# Editing an antibody Fv against UPF0235 protein KF871_15505

The target, the bacterial UPF0235 protein KF871_15505: MDVLVKPNAKTSELSDNGDGTWTARIAAPPVDGKANEALIALVAKHFGCAKSRVTIKSGASGRRKRLVVEDGG

The starting antibody Fv: VH: EVQLVESGGGLVQPGGSLRLSCAASGYTFKDDLINWVRQAPGKGLEWMGWIDPDSGDTIYADSVKGRFTFSLDTSKSTAYLQMNSLRAEDTAVYYCARIGDYYFLDYWGQGTLVTVSS VL: DIQMTQSPSSLSASVGDRVTITCKASQNIYNVLAWYQQKPGKAPKALIYSASSLESGVPYRFSGSGSGTDFTLTISSLQPEDFATYYCQQGYSPLITFGQGTKVEIK

The two are predicted to dock like this:
């Protein structure tokens, strides 16, 4: 899933843009570790899965990221 | 090419109101936060807040809370700054600027001057 | 709010001089610091982001360093077009703040 990340938001929210892309508002500072950890938690919550099923595949720095969510079988 | 163009500045009396515009082009308007920054003559930069063109969310600096309002017309890729109850200390050049991919103000307009004087 | 304090407030230098400007944050901002150059009558222009990353088109004589609370902008060999006011800016907090500026003047 392709995600545009907006850190320092008032609240955390994951939104489906309807075109295969997503927007993630993250109530966390734009520090890669903090923002990335919060993003993983948000995506895991949205899909109802463990955080270990969510991986950032590209874009670990910067706001445009690609994530993979594993089904866990 | 990314461009931001402010307009609407001018001379206004204390207690008056003025609306500034920030017309954006060259990128997907909803993707980037629009920030307002002002600079009084001979002074430094003062961040006033931002608006998210996608969600409409706003954050205001304490100095402008209550008197100034950010808004949008997404069909025109334009942000607005409504200023009410203007005071002499609001005299400044007003800039709009966007936050891009690395979380800094990468593009700025050229500014519009607001003068509040009797 | 996170206060950003620049030093010095102004300096005089000659073409060819090495110029160092410092910026101190009132709390840890990690590397979430940008530097801007502003010439009279013009909008600010971004030079450095993420404390040390050079913006596209910015001459290599500009460099940034530091993390946490203490940051430095260095101009290795001052050129005539570098006489300007320089601002640091933190973006760690949702409430963005700028330093008060450092004016670099010709000696």
């Amino acid at each position: 899933m392709d995600v545009l990340v907006k850190p320092n938001a008032k609240t955390s929210e994951l939104s489906d843009n309807g075109d295969g892309t997503w927007t993630a508002r993250i109530a966390a500072p734009p520090v890669d570790g903090k923002a990335n950890e919060a993003l993983i938690a948000l995506v895991a919550k949205h899909f109802g899965c463990a955080k270990s099923r969510v991986t950032i595949k590209s874009g670990a720095s910067g706001r445009r990221k690609r994530l993979v969510v594993e089904d866990g079988g | 090419e990314v461009q931001l163009v402010e307009s609407g500045g001018g001379l206004v009396q204390p207690g008056g109101s003025l609306r500034l515009s920030c017309a954006a082009s060259g990128y997907t308007f909803k993707d980037d936060l629009i920030n307002w920054v002002r600079q009084a003559p001979g002074k430094g930069l003062e961040w006033m807040g931002w608006i998210d063109p996608d969600s409409g969310d706003t954050i205001y600096a304490d100095s402008v809370k209550g008197r100034f309002t950010f808004s949008l017309d997404t069909s025109k890729s334009t942000a607005y700054l409504q200023m009410n109850s203007l005071r002499a200390e609001d005299t400044a050049v007003y800039y709009c600027a966007r936050i891009g991919d690395y979380y800094f103000l990468d593009y700025w307009g050229q500014g519009t001057l607001v003068t509040v004087s009797s | 709010d996170i206060q950003m304090t620049q030093s010095p407030s102004s300096l005089s230098a000659s073409v060819g001089d090495r110029v160092t400007i410092t910026c101190k944050a009132s709390q840890n901002i990690y590397n979430v610091l940008a530097w801007y150059q502003q010439k009279p009558g013009k909008a600010p222009k971004a030079l450095i982001y993420s404390a040390s990353s050079l913006e596209s088109g910015v001459p290599y004589r500009f460099s940034g360093s530091g993390s946490g609370t203490d940051f430095t902008l260095t101009i290795s060999s001052l050129q005539p077009e570098d006489f300007a006011t320089y601002y640091c800016q933190q973006g760690y907090s949702p409430l963005i703040t700028f330093g008060q500026g450092t004016k670099v003047e010709i000696k």

Binder residues are marked HC (heavy chain) or LC (light chain) and numbered sequentially along each chain. Unmarked residues belong to the target.

The site combines basic residues (Lys6, Lys10, Arg25, Lys34, Arg63, Arg64) with loops that present Pro7, Asn8, Pro29, Pro30, Val31 and Gly62. At the start, HC aspartates meet much of the positive charge, while the LC lies against Asn8 and the Pro29 to Val31 stretch. All structures and outcomes here are computed, not measured.

## Step 1: HC aspartate 54 to tryptophan, LC tyrosine 92 to arginine

How does this pair affect the starting design?

Predicted affinity decreases sharply, and both edits are dropped. Originally, HC Asp54 forms a salt bridge with Arg25, and LC Tyr92 rests against Pro29 and Val31. The variant cannot be placed reliably on the target, so its contacts are unknown.

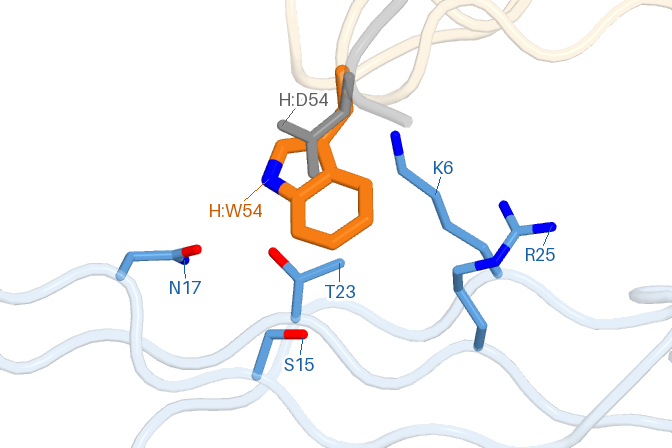
HC aspartate 54 to tryptophan, with the old side chain gray, the new one orange and target residues, including Thr23 and Arg25, blue. The close-ups each come from a single predicted structure, whose polar contacts are dashed; the discussion ignores those that don't recur across predictions.

## Step 2: LC proline 94 to leucine

What happens when leucine replaces this proline?

The edit is expected to hurt and is discarded. Both residues touch Asn8, so the contacts do not explain the result. Proline may help hold the loop's shape.

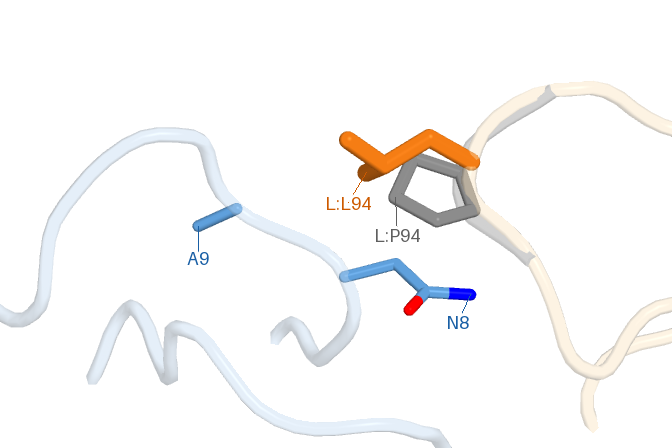
LC proline 94 to leucine, near Asn8 and Ala9.

## Step 3: HC leucine 33 to arginine, HC tyrosine 102 to phenylalanine, LC serine 53 to lysine

What comes of adding positive charge and removing a ring hydroxyl?

This variant is predicted to bind better and becomes the current lead. HC Leu33 has no lasting contact, whereas HC Arg33 lies against Lys6 and hydrogen-bonds to the backbone of Lys6 and Pro7. HC Phe102 stays on Gly62, LC position 53 remains unengaged, and HC Asp52 loses its salt bridge to Arg25. Arginine's reach to the backbone is a plausible source of the gain, though no edit is tested alone.

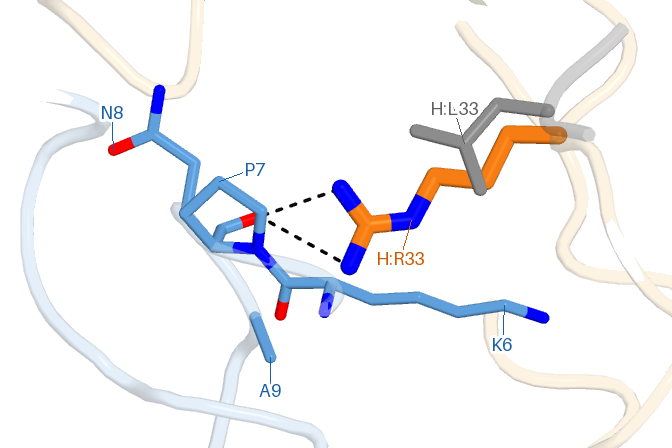
HC leucine 33 to arginine, near Lys6 and Pro7.

## Step 4: HC threonine 28 to serine, HC aspartate 54 to tryptophan, LC tyrosine 92 to arginine

How does the first pair fare in the current lead, with a serine added?

The combination is predicted to be deleterious and is not kept. HC Trp54 touches Ser15 and Thr23, leaving Arg25 to pair with HC Asp57. LC Arg92 retains the backbone hydrogen bond to Asn8 but loses Pro29 and Val31. HC position 28 has no stable contact either way, so suspicion falls on the other edits.

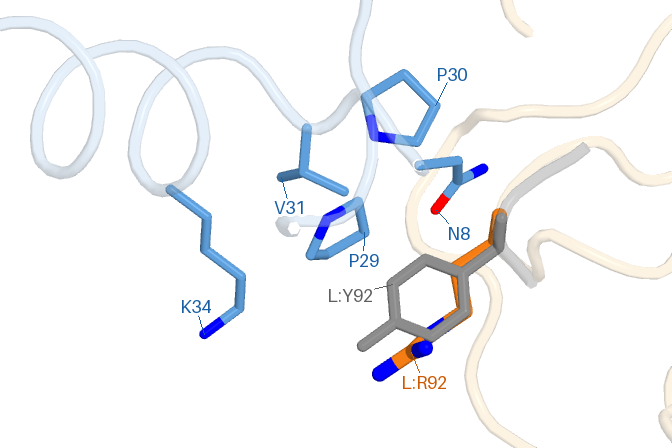
LC tyrosine 92 to arginine, near Asn8, Pro29 and Val31.

## Step 5: HC serine 55 to aspartate, HC tyrosine 103 to aspartate, LC tyrosine 92 to arginine

What if these neutral residues all become charged?

The result is a poorer predicted binder, so the current lead stands. HC Asp55 adds a salt bridge to Arg25, and HC Asp57 gains one to Lys10. However, HC Tyr103 spans Pro7, Pro30, Gly62 and Arg63, while its replacement reaches only Pro30, and LC Arg92 loses Val31. The new charge pairs apparently cannot offset the lost aromatic packing.

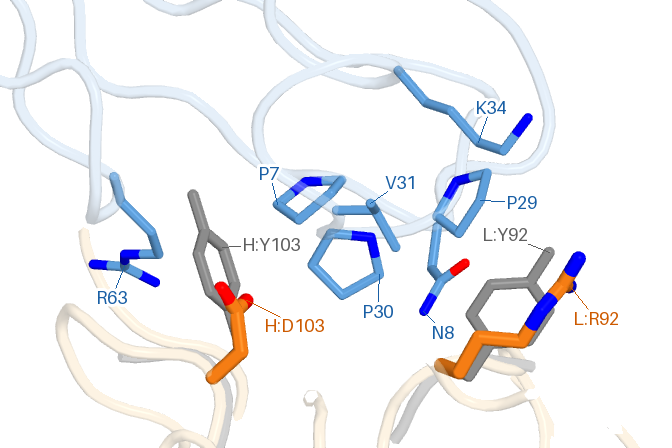
HC tyrosine 103 to aspartate and LC tyrosine 92 to arginine, near Pro7, Pro30, Val31 and Arg63.

## Step 6: HC aspartate 32 to serine, HC serine 55 to valine

What follows from editing these neighbors of target arginines?

Predicted affinity increases, and both edits are carried forward. HC Ser32 replaces a salt bridge to Arg63 with a hydrogen bond, and HC Val55 lies against Arg25 as serine does. Valine may suit the arginine's hydrocarbon stem, but the contacts offer no clear explanation, especially as HC Arg98 now sits near the like-charged Arg63.

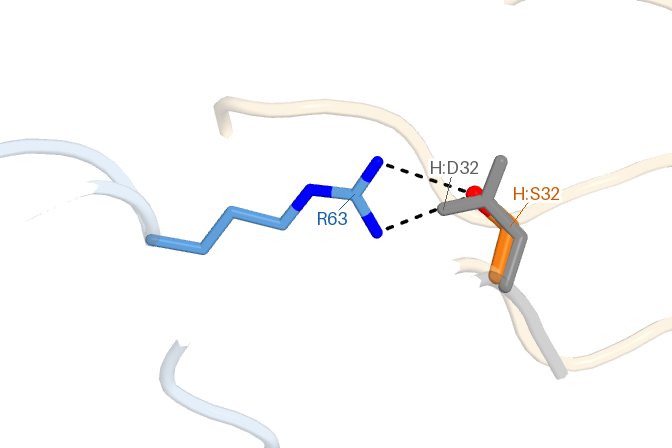
HC aspartate 32 to serine, near Arg63.

## Step 7: HC aspartate 54 to tryptophan, LC tyrosine 92 to arginine

How does this pair behave with HC Val55 alongside?

It is predicted to bind worse and is set aside. HC Trp54 again trades the Arg25 salt bridge for Ser15 and Thr23, and LC Arg92 keeps Pro29 but not Val31. New bonds from HC Asp57 to Arg25 and from HC Arg33 to the Lys6 backbone seem insufficient to compensate.

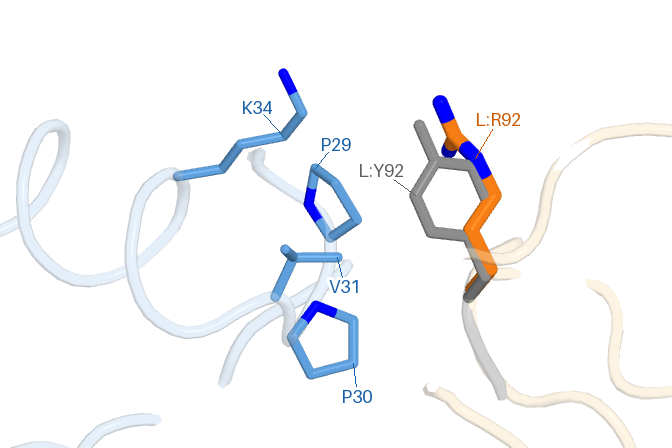
LC tyrosine 92 to arginine, near Pro29, Val31 and Lys34.

## Step 8: LC tyrosine 30 to aspartate, LC tyrosine 92 to phenylalanine

What if one tyrosine becomes acidic and another loses its hydroxyl?

Together the edits are predicted to be neutral, and neither is adopted. LC Asp30 still touches Val31 and exchanges packing against Lys34 for a salt bridge, perhaps an even trade. LC Phe92 preserves the tyrosine's contacts.

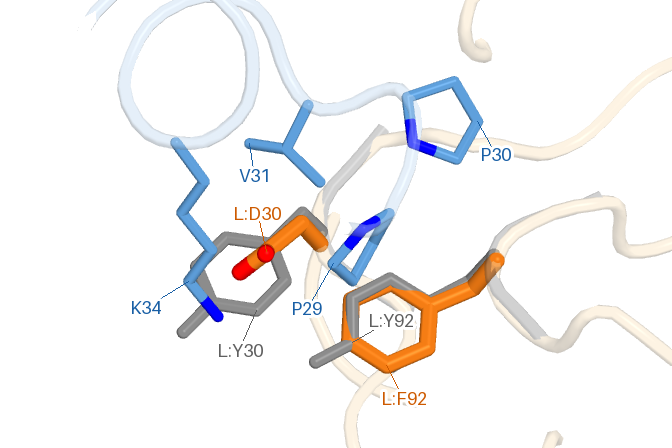
LC tyrosine 30 to aspartate and LC tyrosine 92 to phenylalanine, near Pro29, Val31 and Lys34.

## Step 9: HC tyrosine 103 to aspartate

What does this edit do alone?

Predicted affinity decreases, so tyrosine stays. Aspartate keeps Pro30 and forms a salt bridge with Arg63, but gives up packing against Pro7, Gly62 and Arg63, along with hydrogen bonds to the target backbone. Arg63 also shifts its hydrogen bonding from HC Asp31 and HC Ser32 to HC Gly100. This spot appears to value a broad ring with a hydrogen-bonding tip above complementary charge.

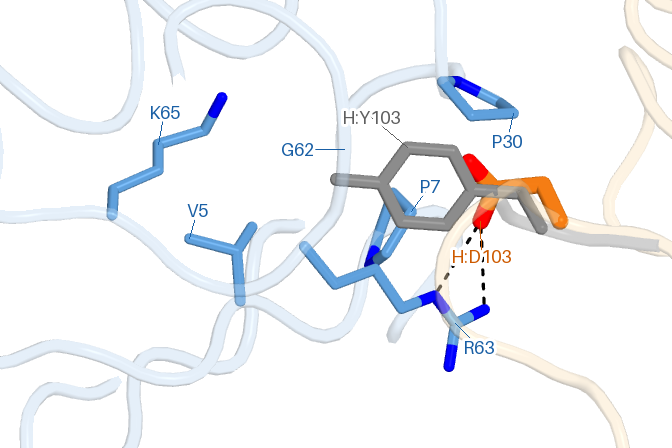
HC tyrosine 103 to aspartate, near Pro7, Pro30, Gly62 and Arg63.

## Step 10: HC arginine 33 to leucine, HC aspartate 101 to serine, LC tyrosine 92 to serine

What results from restoring leucine and introducing two serines?

The set is expected to hurt greatly and is rejected. It removes the side chains that bond to the Pro7 backbone (HC Arg33), pair with Arg63 and Arg64 (HC Asp101), and cover Pro29 and Val31 (LC Tyr92). The modelled complex is too uncertain to show new contacts, and the blame cannot be divided.

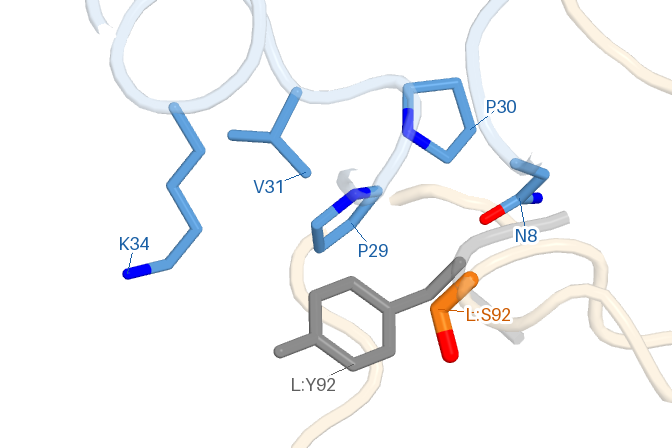
LC tyrosine 92 to serine, near Asn8, Pro29 and Val31.

## Step 11: HC valine 55 to tyrosine, HC isoleucine 59 to asparagine

How do more polar replacements for these branched residues fare?

Predicted affinity is essentially unchanged, and the current lead remains. HC Tyr55 stays against Arg25 and adds a hydrogen bond to Ser15, while HC Asn59 loses isoleucine's glancing contact with Asn8 and Lys10. Arg25 switches from HC Asp54 to HC Asp57. These small shifts may cancel.

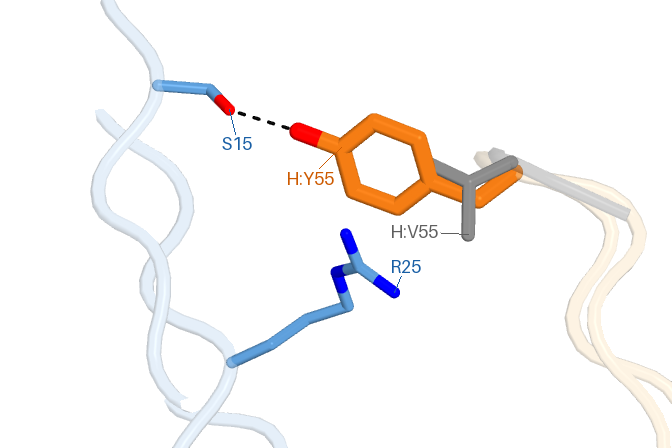
HC valine 55 to tyrosine, near Ser15 and Arg25.

## Step 12: LC tyrosine 92 to phenylalanine

Does the hydroxyl matter here?

Its removal is predicted to be neutral, and tyrosine is retained. Either ring covers Pro29 and Val31, and the hydrogen bond to Asn8 comes from the binder's backbone. The ring therefore looks like the useful part of the side chain.

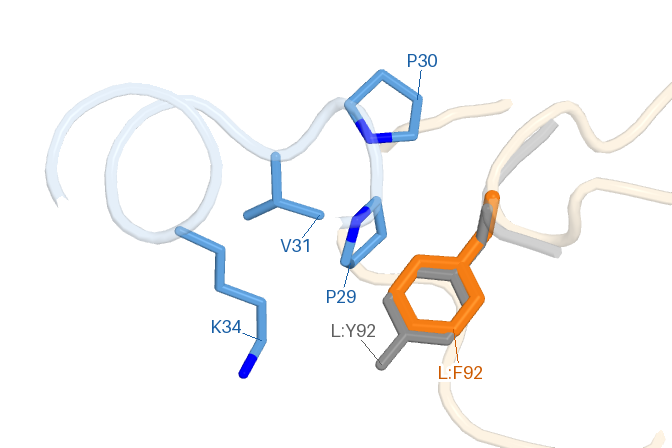
LC tyrosine 92 to phenylalanine, near Pro29 and Val31.

## Step 13: HC isoleucine 99 to tyrosine, HC aspartate 101 to tryptophan, LC tyrosine 92 to tryptophan

What does extra aromatic bulk do?

It gives a poorer predicted binder, which is not pursued. HC Tyr99 rests against Pro7 and Arg63, where isoleucine only grazes Arg63. HC Trp101 contacts Leu4, Arg63 and Arg64 but forfeits aspartate's salt bridges, and LC Trp92 loses Val31. The bonds from HC Asp31 to Arg64 and HC Ser32 to Arg63 also disappear. Packing may be a poor substitute for charge pairing at these arginines.

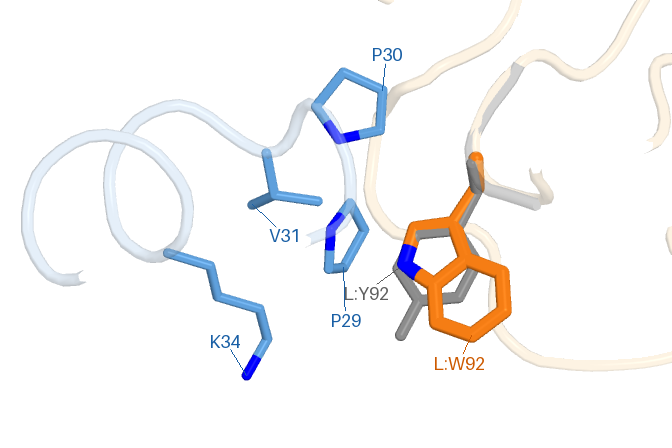
LC tyrosine 92 to tryptophan, near Pro29 and Val31.

## Step 14: HC tyrosine 103 to threonine, LC tyrosine 92 to tryptophan

What if one side chain shrinks while the other grows?

The variant is predicted to bind far worse and is discarded. HC Thr103 touches only Pro30 and lacks tyrosine's hydrogen bonds to the Gly62 and Arg63 backbone. LC Trp92 again misses Val31, and HC Arg33 comes away from Lys6. Threonine, like aspartate, is probably too short for this spot, although the tryptophan may share the blame.

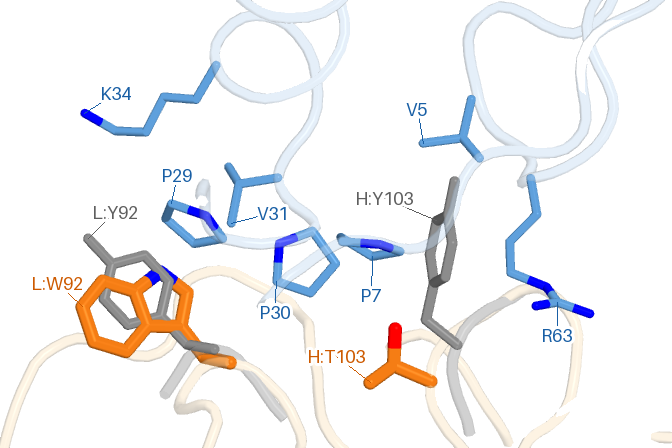
HC tyrosine 103 to threonine and LC tyrosine 92 to tryptophan, near Pro7, Pro30, Val31 and Arg63.

## Step 15: LC glycine 91 to tyrosine

What happens when a ring replaces glycine?

The edit is predicted to be beneficial and joins the current lead. Both residues hydrogen-bond to Asn8 through their backbone, so target contacts leave the gain unexplained. The ring might steady the loop or fill space within the binder.

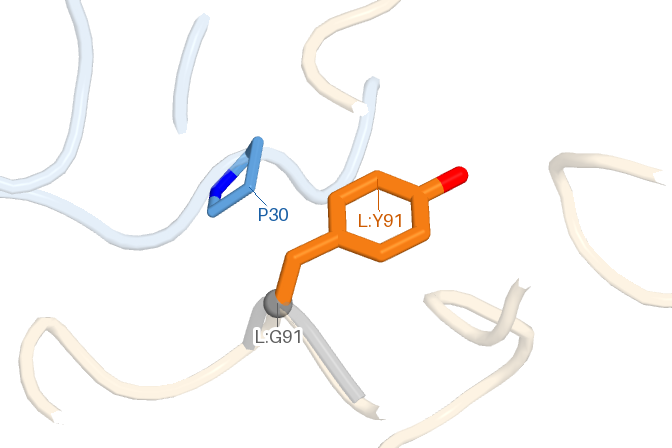
LC glycine 91 to tyrosine, near Pro30.

## Step 16: HC aspartate 52 to tyrosine

What happens when the same ring replaces this aspartate?

Predicted affinity decreases steeply, and aspartate stays. HC Tyr52 still touches Lys6 and hydrogen-bonds to the Pro7 backbone, but cannot form a salt bridge. HC Asp54 pairs with Lys6 instead, and HC Asp57 with Arg25. Meanwhile HC Arg33 loses Lys6 and Pro7, and HC Asp31 loses Arg64. The small acid probably both pairs with Lys6 and leaves room for HC Arg33.

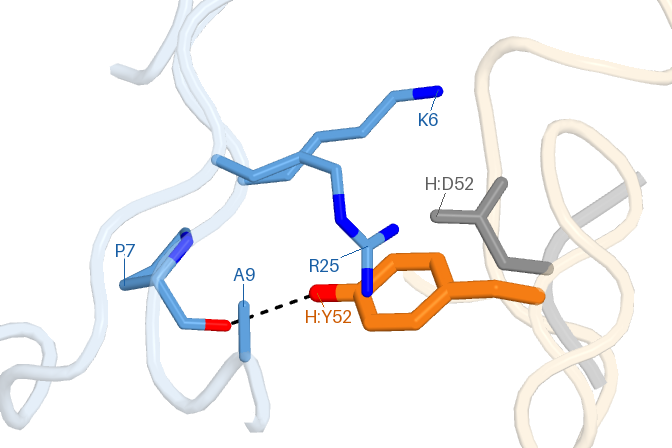
HC aspartate 52 to tyrosine, near Lys6, Pro7 and Arg25.

## The final design

The best design is the one from step 15, a far better predicted binder than the start. It carries HC Ser32, HC Arg33, HC Val55, HC Phe102, LC Lys53 and LC Tyr91.

Its sequence: VH: EVQLVESGGGLVQPGGSLRLSCAASGYTFKDSRINWVRQAPGKGLEWMGWIDPDVGDTIYADSVKGRFTFSLDTSKSTAYLQMNSLRAEDTAVYYCARIGDFYFLDYWGQGTLVTVSS VL: DIQMTQSPSSLSASVGDRVTITCKASQNIYNVLAWYQQKPGKAPKALIYSASKLESGVPYRFSGSGSGTDFTLTISSLQPEDFATYYCQQYYSPLITFGQGTKVEIK

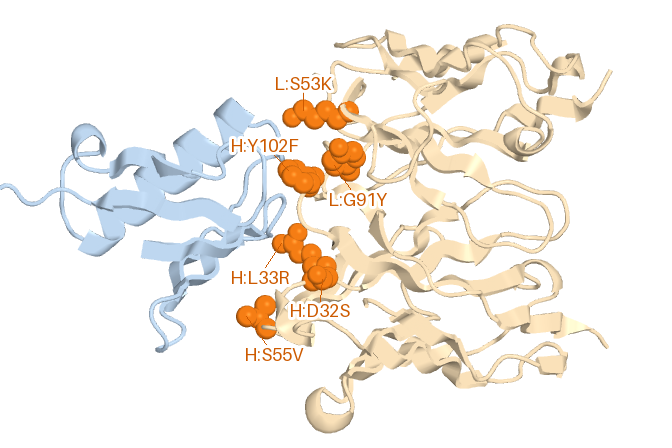
The final complex, with the target pale blue, the binder pale orange and side chains that differ from the start as orange spheres.

## What this target wants from a binder

The predictions favor rings against the target's proline-containing loops: tyrosine at HC 103, and tyrosine or phenylalanine at LC 92. They also favor tyrosine over glycine at LC 91 and proline over leucine at LC 94, in the loop that holds Asn8.

Facing the basic residues, they favor aspartate at HC 52 for Lys6. Combined edits suggest the same at HC 54 for Arg25 and at HC 101 for Arg63 and Arg64. HC Arg33, which reaches the target backbone, is favored only as part of a group, as are the small polar HC Ser32 and the nonpolar HC Val55.

The predictions argue against short side chains at HC 103, even one that gains a salt bridge, and against bulky aromatics at HC 52, 54 or 101. Arginine, serine and tryptophan at LC 92 appear only in poorer predicted binders, though always alongside other edits.